Q: The target is a DUF1659 domain-containing protein from Romboutsia.

Target sequence: MSVTEGKNPTSLRMKFDLGKDEITNKTKVKSKTYSNIKPEATSQAIYDVATALEGLQEFPVLEVVKIENTTLA

Starting nanobody, numbered sequentially: QVQLVESGGGLVQPGGSLRLSCAASGFTLSNYYNYWVRQAPGKGPEWLSHMKPRSGTTKYTDSVKGRFTISRDNAKNTLYLQMNSLKPDDTAVYYCVALYLYDYLALYWGQGTQVTVSS

The two are predicted to dock like this:
Amino acid sequence: MSVTEGKNPTSLRMKFDLGKDEITNKTKVKSKTYSNIKPEATSQAIYDVATALEGLQEFPVLEVVKIENTTLA
Amino acid sequence: QVQLVESGGGLVQPGGSLRLSCAASGFTLSNYYNYWVRQAPGKGPEWLSHMKPRSGTTKYTDSVKGRFTISRDNAKNTLYLQMNSLKPDDTAVYYCVALYLYDYLALYWGQGTQVTVSS
């Protein structure tokens, strides 16, 4: 029997720039994950969502990640 | 079916005013974040203003603050953008956008309405 794929919901992870840590001089970051996105959502649609979410708060977005999940049996 | 329909665009002289409307159907607008976004020829989209679900708290980008006002009539399920002191630089297609981000994630765009500010 060949392997089957079960596509699970997609997630969007965003990383925000909270400014520099005064002691380490490294950028402080915060990540937020949004779950339960339809697995067929395009990367462009997910990026548009990320842009809308960036506008809801003050911190610049450093990274936008589409996280796909697939179960193999 | 979900739909956002913008209207009220047109040609206006500098210094003039326009009021844009966005009628929503198939969902309750006040349960979503509501945005106005514009796109001028050859430029990327500019996210001008938003209104939070339920409370209606608003925020504006600096380029329109004090000139543009976002509002929502929940009984009519309609979002508005009052645009005053219009400048040629405000010429663009204006879009209504709705974002739901509670137990699922959904983003809807209208078709856009053209605003042209010129003598």
């Amino acid at each position: 029997m060949s392997v089957t794929e079960g596509k699970n919901p997609t997630s969007l992870r965003m990383k925000f720039d909270l400014g520099k840590d005064e002691i380490t001089n490294k950028t402080k970051v915060k990540s937020k994950t949004y779950s339960n996105i339809k697995p067929e959502a395009t990367s462009q649609a997910i990026y548009d969502v990320a842009t809308a979410l960036e506008g809801l708060q003050e911190f610049p977005v450093l990274e936008v990640v589409k996280i796909e999940n697939t179960t193999l049996a | 079916q979900v739909q956002l329909v913008e209207s009220g665009g047109g040609l206006v002289q500098p210094g003039g005013s326009l009021r844009l409307s966005c009628a929503a159907s198939g969902f309750t607008l006040s349960n979503y974040y509501n945005y106005w976004v514009r796109q001028a020829p050859g430029k990327g989209p500019e996210w001008l203003s938003h209104m939070k679900p339920r409370s209606g708290t608003t925020k504006y980008t600096d380029s329109v603050k004090g000139r543009f006002t976002i509002s929502r009539d929940n009984a009519k399920n309609t979002l508005y953008l009052q645009m005053n002191s219009l400048k040629p630089d405000d010429t663009a297609v204006y879009y209504c956008v709705a974002l739901y981000l509670y137990d699922y994630l959904a983003l809807y765009w209208g078709q856009g309405t053209q605003v042209t500010v010129s003598s």

A: All structures and outcomes here are inferred by computational prediction, not measured.

Q: What does Y35->R in the nanobody's CDR1 do?

A: The variant is predicted to bind worse. Y35 lies against target A52 and L56 and hydrogen-bonds to the A52 backbone, whereas the arginine variant cannot be placed reliably. A charge probably suits this nonpolar helix face poorly.

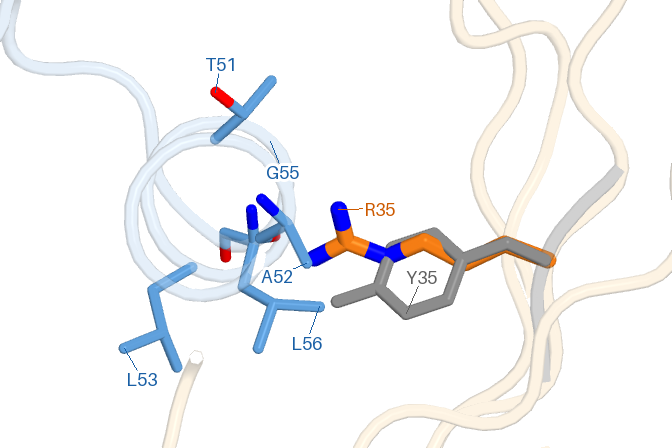
Y35->R overlaid on the parent's pose near target A52 and L56, with the old side chain gray, the new one orange and the target blue. The close-ups each come from a single predicted structure, whose polar contacts are dashed; the text counts only contacts that most of the models share.

Q: What about Y33->W in CDR1, with Y104->F and L107->G in CDR3?

A: This underperforms in silico, with no dependable binding geometry. In the parent, Y33 touches target L56, Y104 grazes N36, and L107 covers D48 and V49. Glycine would remove that cover, though any of the substitutions could be responsible.

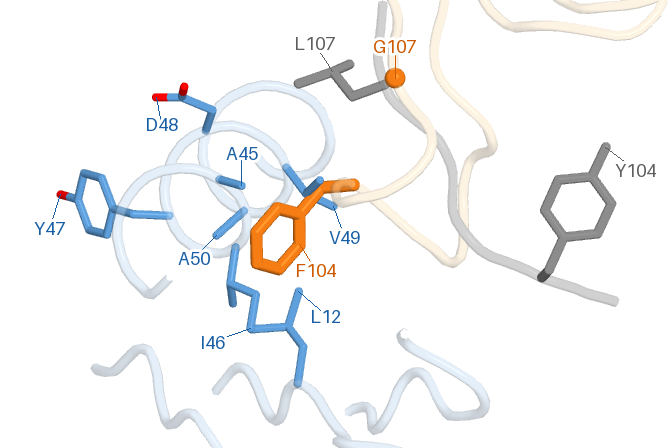
Y104->F and L107->G overlaid on the parent's pose near target D48 and V49.

Q: And Y35->I, H50->N in CDR2, and L101->V in CDR3?

A: The variant comes out ahead in the prediction and becomes the parent. I35 gives up tyrosine's contact and hydrogen bond with target A52, but both it and N50 still touch L56. V101 keeps target Y34 and trades L53 for V49.

The nanobody shifts: framework W47 moves from target T51 to G55, Y104 reaches K38, L105 reaches I46, and L107 leaves V49. Smaller side chains may let it settle more comfortably, but none can be credited alone.

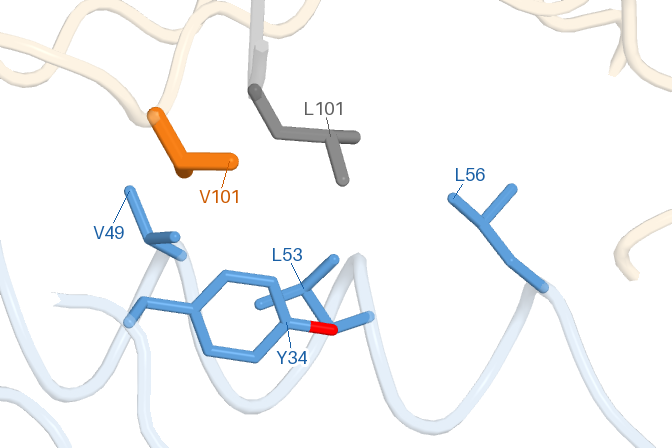
L101->V beside target Y34, V49 and L53.

Q: How do Y33->D, N50->R and CDR3's Y102->P fare?

A: They bring a large predicted loss, and the pose becomes uncertain. Y33 and N50 both meet target L56 in the parent, so the variant would put charges beside a leucine. Proline replaces a tyrosine that only skims target S35 to I37, but it could distort CDR3.

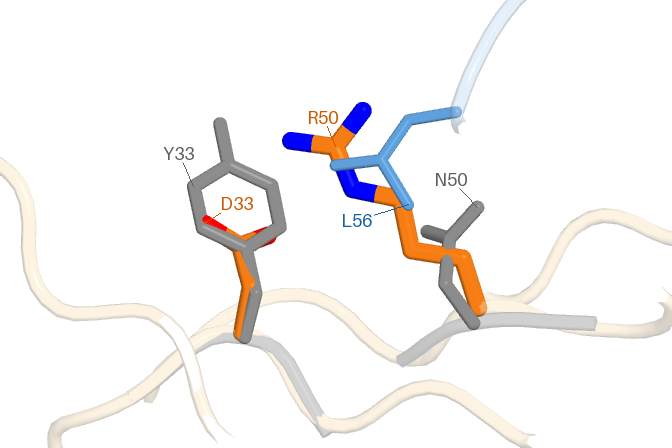
N50->R and Y33->D overlaid on the parent's pose near target L56.

Q: What happens with L105->V alone, in CDR3?

A: It is predicted to bind far better and is carried forward. Valine keeps leucine's contacts with target I37, I46 and V49 and adds A45. V101 also gains target L53, while Y104 leaves K38. A short, branched side chain seems to fit this hydrophobic hollow more snugly.

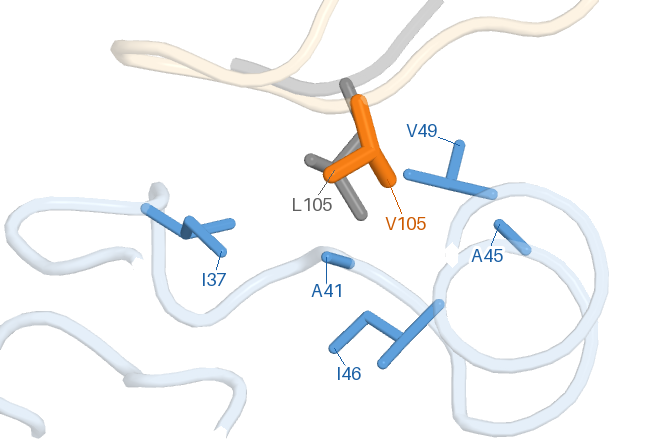
L105->V among target I37, A45, I46 and V49.

Q: And D103->Y in the same loop?

A: That comes out behind in the prediction. Both residues make the same backbone-to-backbone hydrogen bond with target K38, so the contacts do not explain the loss.

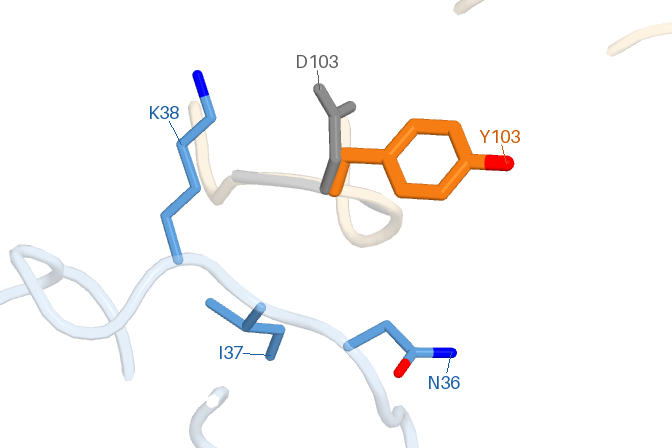
D103->Y beside target N36, I37 and K38.

Q: What about K59->R in CDR2, with Y100->F and V105->I in CDR3?

A: The variant is predicted to bind much worse. R59 only brushes target L56, as lysine does, and F100 loses tyrosine's faint touch on V49. I105 adds target A41 and Y104 regains K38, but D103 loses its hydrogen bond, and L99 and L107 both leave A52. The larger residue at 105 may displace the loop, though it is not isolated here.

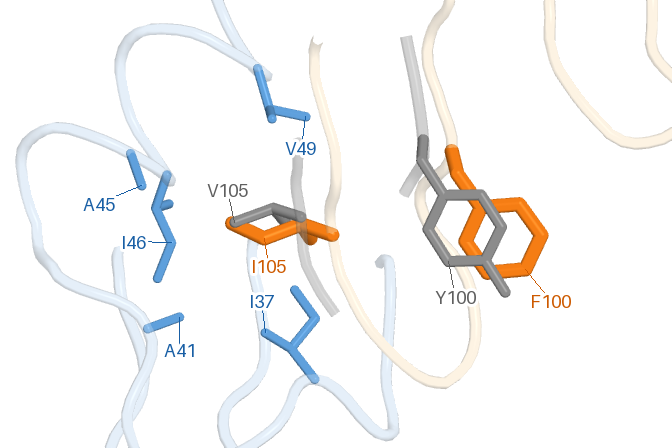
V105->I and Y100->F near target I37, A41, I46 and V49.

Q: What comes of N50->H, V101->L and D103->G?

A: This underperforms badly in silico. H50 still touches target L56, and G103 keeps the backbone bond to K38. L101 reaches target I37 in place of L53, while V105 loses I46, and L99 and L107 lose A52. Leucine may crowd the loop, or glycine may loosen it.

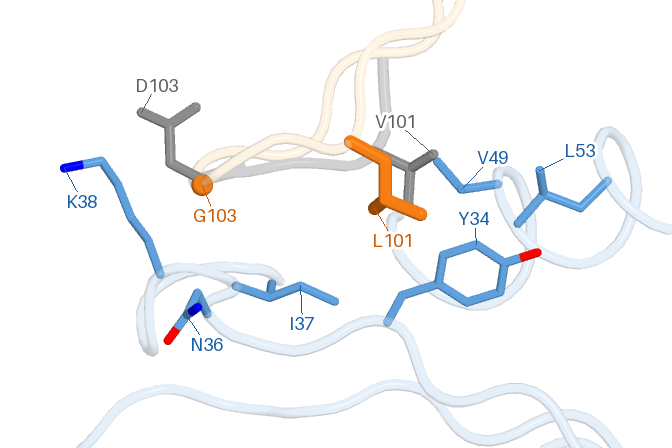
V101->L and D103->G near target Y34, I37, K38 and V49.

Q: And Y33->K with CDR3's L99->Y and Y104->K?

A: The predicted loss is large, and no trustworthy pose emerges. L99 nestles against target V49, A52 and L53, where tyrosine may be too bulky. The lysines would bring positive charge beside target L56 and near K38, neither an obvious partner.

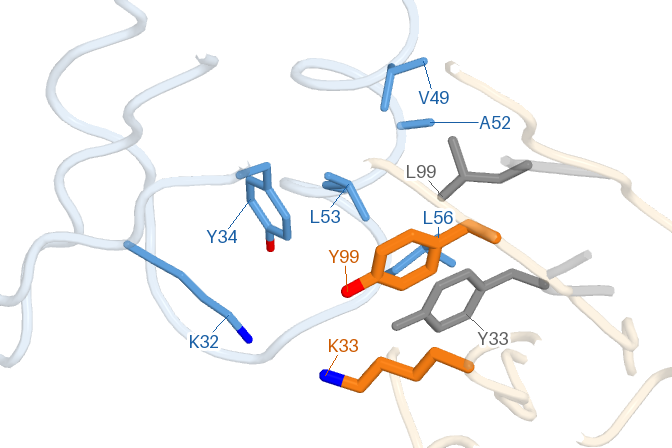
L99->Y and Y33->K near target V49, A52, L53 and L56.

Q: How about I35->A, L99->I and Y104->D?

A: This variant outperforms in silico and takes over as the parent. Where Y104 only grazes target I37, D104 forms a salt bridge with K38. I99 keeps target A52 and L53 and exchanges V49 for L56.

A35 mostly withdraws from target L56, while W47 now touches that leucine and N50 hydrogen-bonds to its backbone. Both the charge pair and the rearranged packing could contribute.

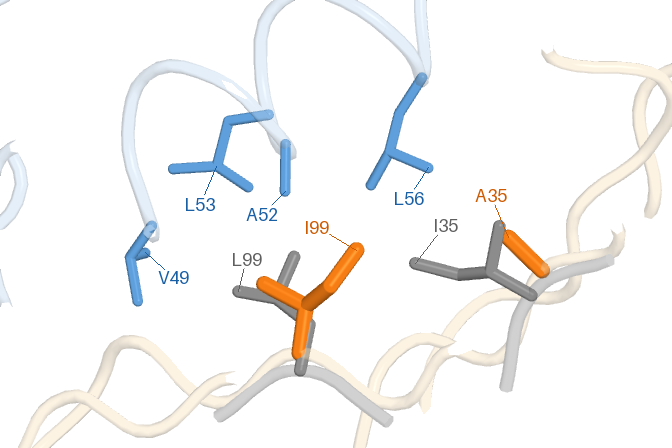
L99->I and I35->A near target A52, L53 and L56.

Q: What do I99->Q, D104->I and A106->V do, all in CDR3?

A: They fall far behind in the prediction, leaving the pose unresolved. Glutamine puts a polar group where I99 meets target A52, L53 and L56, and isoleucine cannot make the salt bridge to K38. Valine also adds bulk where A106 just skims target V49.

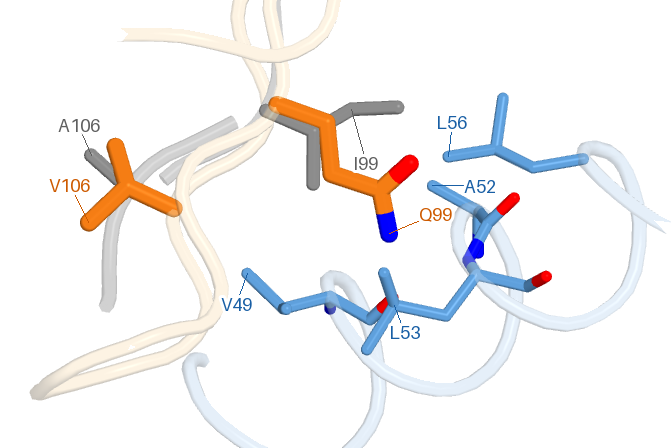
I99->Q and A106->V overlaid on the parent's pose near target V49, A52, L53 and L56.

Q: And D103->H by itself?

A: It is predicted to bind worse. Histidine keeps the backbone bond to target K38, rests against that residue and adds a backbone bond to N36. Y33 gains target L53, but V105 loses V49. Since tyrosine also loses here, aspartate's small size or its charge near K38 may matter.

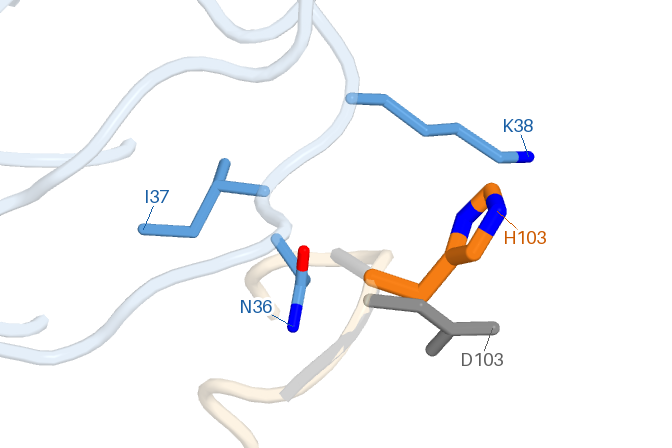
D103->H beside target N36 and K38.

Q: What does V105->F do?

A: It gives a large predicted loss. The ring keeps target I37 and V49 but reaches L12 and Y34 instead of A45 and I46, and the nanobody shifts. L107 gains target V49, yet I99 loses L53, V101 loses V49, and D103 loses its bond to K38. Phenylalanine appears too large for valine's place.

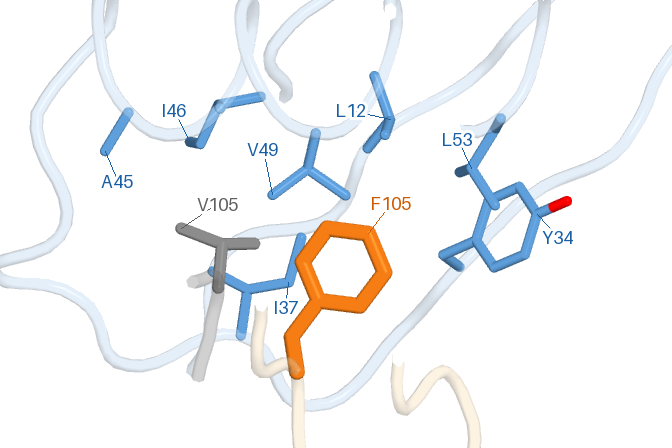
V105->F among target L12, Y34, I37 and V49.

Q: What about A35->I, V101->I and D104->E?

A: The variant underperforms heavily in silico. E104 preserves the salt bridge to target K38, I35 restores contact with L56, and I101 trades L53 for I37. Meanwhile N50 loses its hydrogen bond, I99 leaves target L56, and V105 leaves V49. Each substitution adds bulk, which may disturb the neighbors.

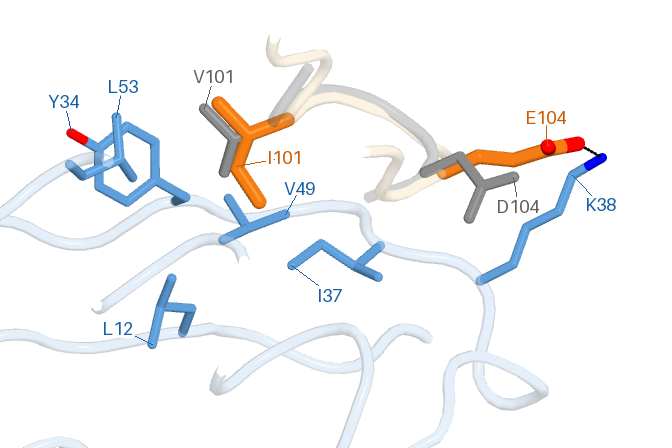
V101->I and D104->E near target Y34, I37, K38 and V49.

Q: And L107->Y in CDR3?

A: That is predicted to bind worse. Tyrosine touches target D48 and A52 just as leucine does, but I99 loses L53. The ring may nudge the loop off the helix.

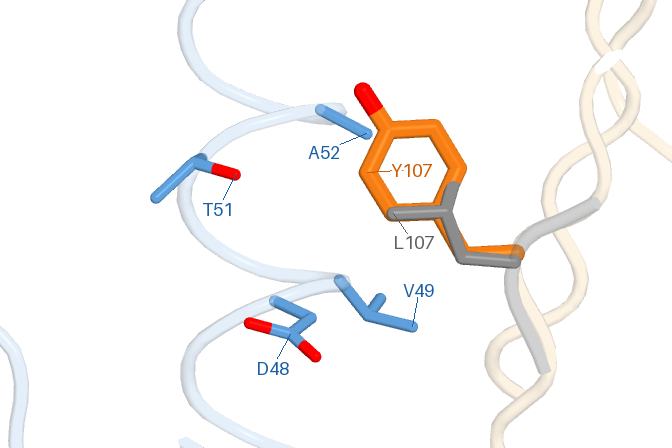
L107->Y beside target D48 and A52.

Q: How do K59->I, A106->G and L107->F fare?

A: They come out far behind in the prediction. I59 makes fuller contact with target L56 than lysine does, G106 still only grazes V49, and F107 and I99 both gain V49. Y33 moves from target L56 to L53 and hydrogen-bonds to Y34, while W47 loses G55 and N50 loses its bond to L56. The new contacts seem not to repay the disruption at that end of the helix.

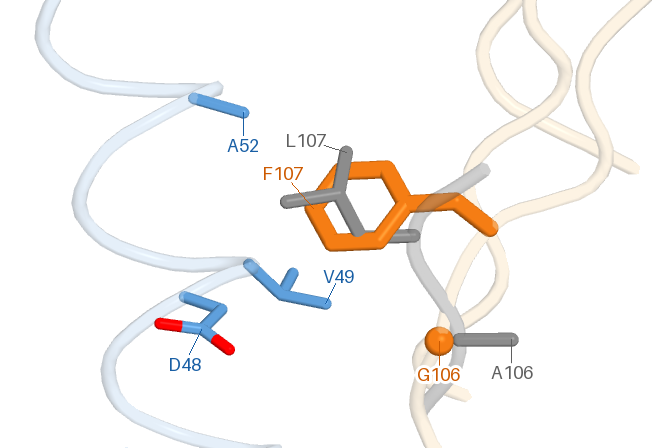
L107->F and A106->G near target D48, V49 and A52.

Q: What about N50->H, I99->L and V101->L?

A: Restoring these starting residues is predicted to bind much worse. H50 touches target L56 without asparagine's hydrogen bond, L99 swaps L56 for V49, and L101 adds I37. D104 also loses its salt bridge. Every larger residue tried at 101 reaches target I37 and accompanies a loss, suggesting crowding, though always alongside other substitutions.

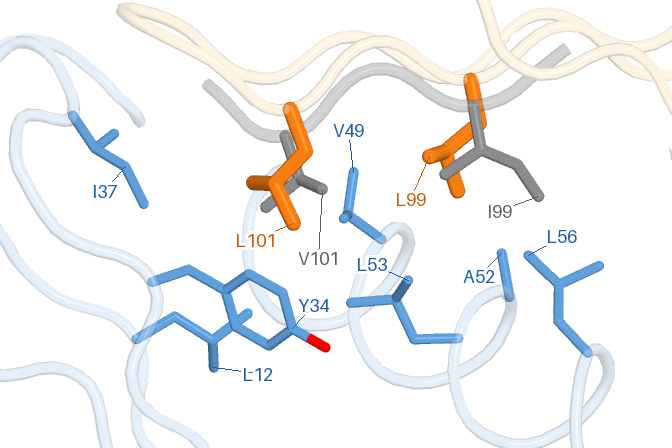
V101->L and I99->L near target Y34, I37, V49 and L56.

Q: Which design is best overall?

A: It is the parent carrying Y35->A, H50->N, L99->I, L101->V, Y104->D and L105->V. It is predicted to bind far better than the start, with a confidently modelled interface.

Its sequence: QVQLVESGGGLVQPGGSLRLSCAASGFTLSNYYNAWVRQAPGKGPEWLSNMKPRSGTTKYTDSVKGRFTISRDNAKNTLYLQMNSLKPDDTAVYYCVAIYVYDDVALYWGQGTQVTVSS

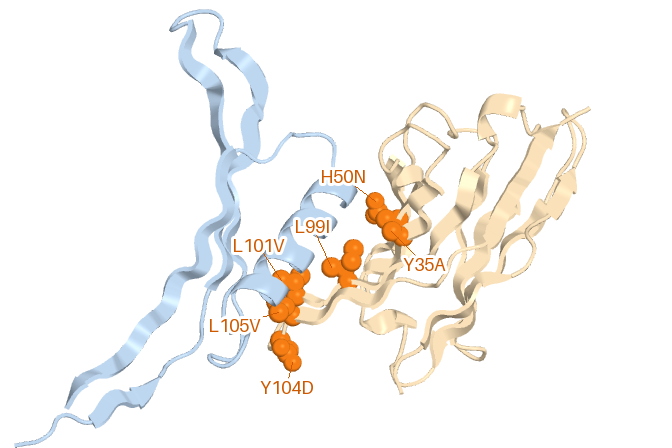
The final complex, with the target pale blue, the nanobody pale orange and side chains that differ from the start as orange spheres.

Q: What does this target want from a binder?

A: The predictions favor compact hydrophobic side chains along the target's helix from A45 to L56. The clearest case is valine at nanobody position 105, against target I37, A45, I46 and V49, where it beats both leucine and phenylalanine. V101 and I99 extend that surface over target Y34, A52, L53 and L56, though their support comes from combined substitutions. L107 covers target D48 and A52.

Around target L56, the favored arrangement has Y33 and W47 making contact, N50 bonding to the backbone, and a small residue at 35. At target K38, it has D103 pairing backbone to backbone and D104 supplying a salt bridge.

The predictions disfavor the rings tried at 103, 105 and 107, and arginine at 35. Less certainly, they disfavor charges at 33 and 50, polar or bulky residues at 99, and anything larger than valine at 101. An added contact is a poor guide when neighboring residues lose theirs.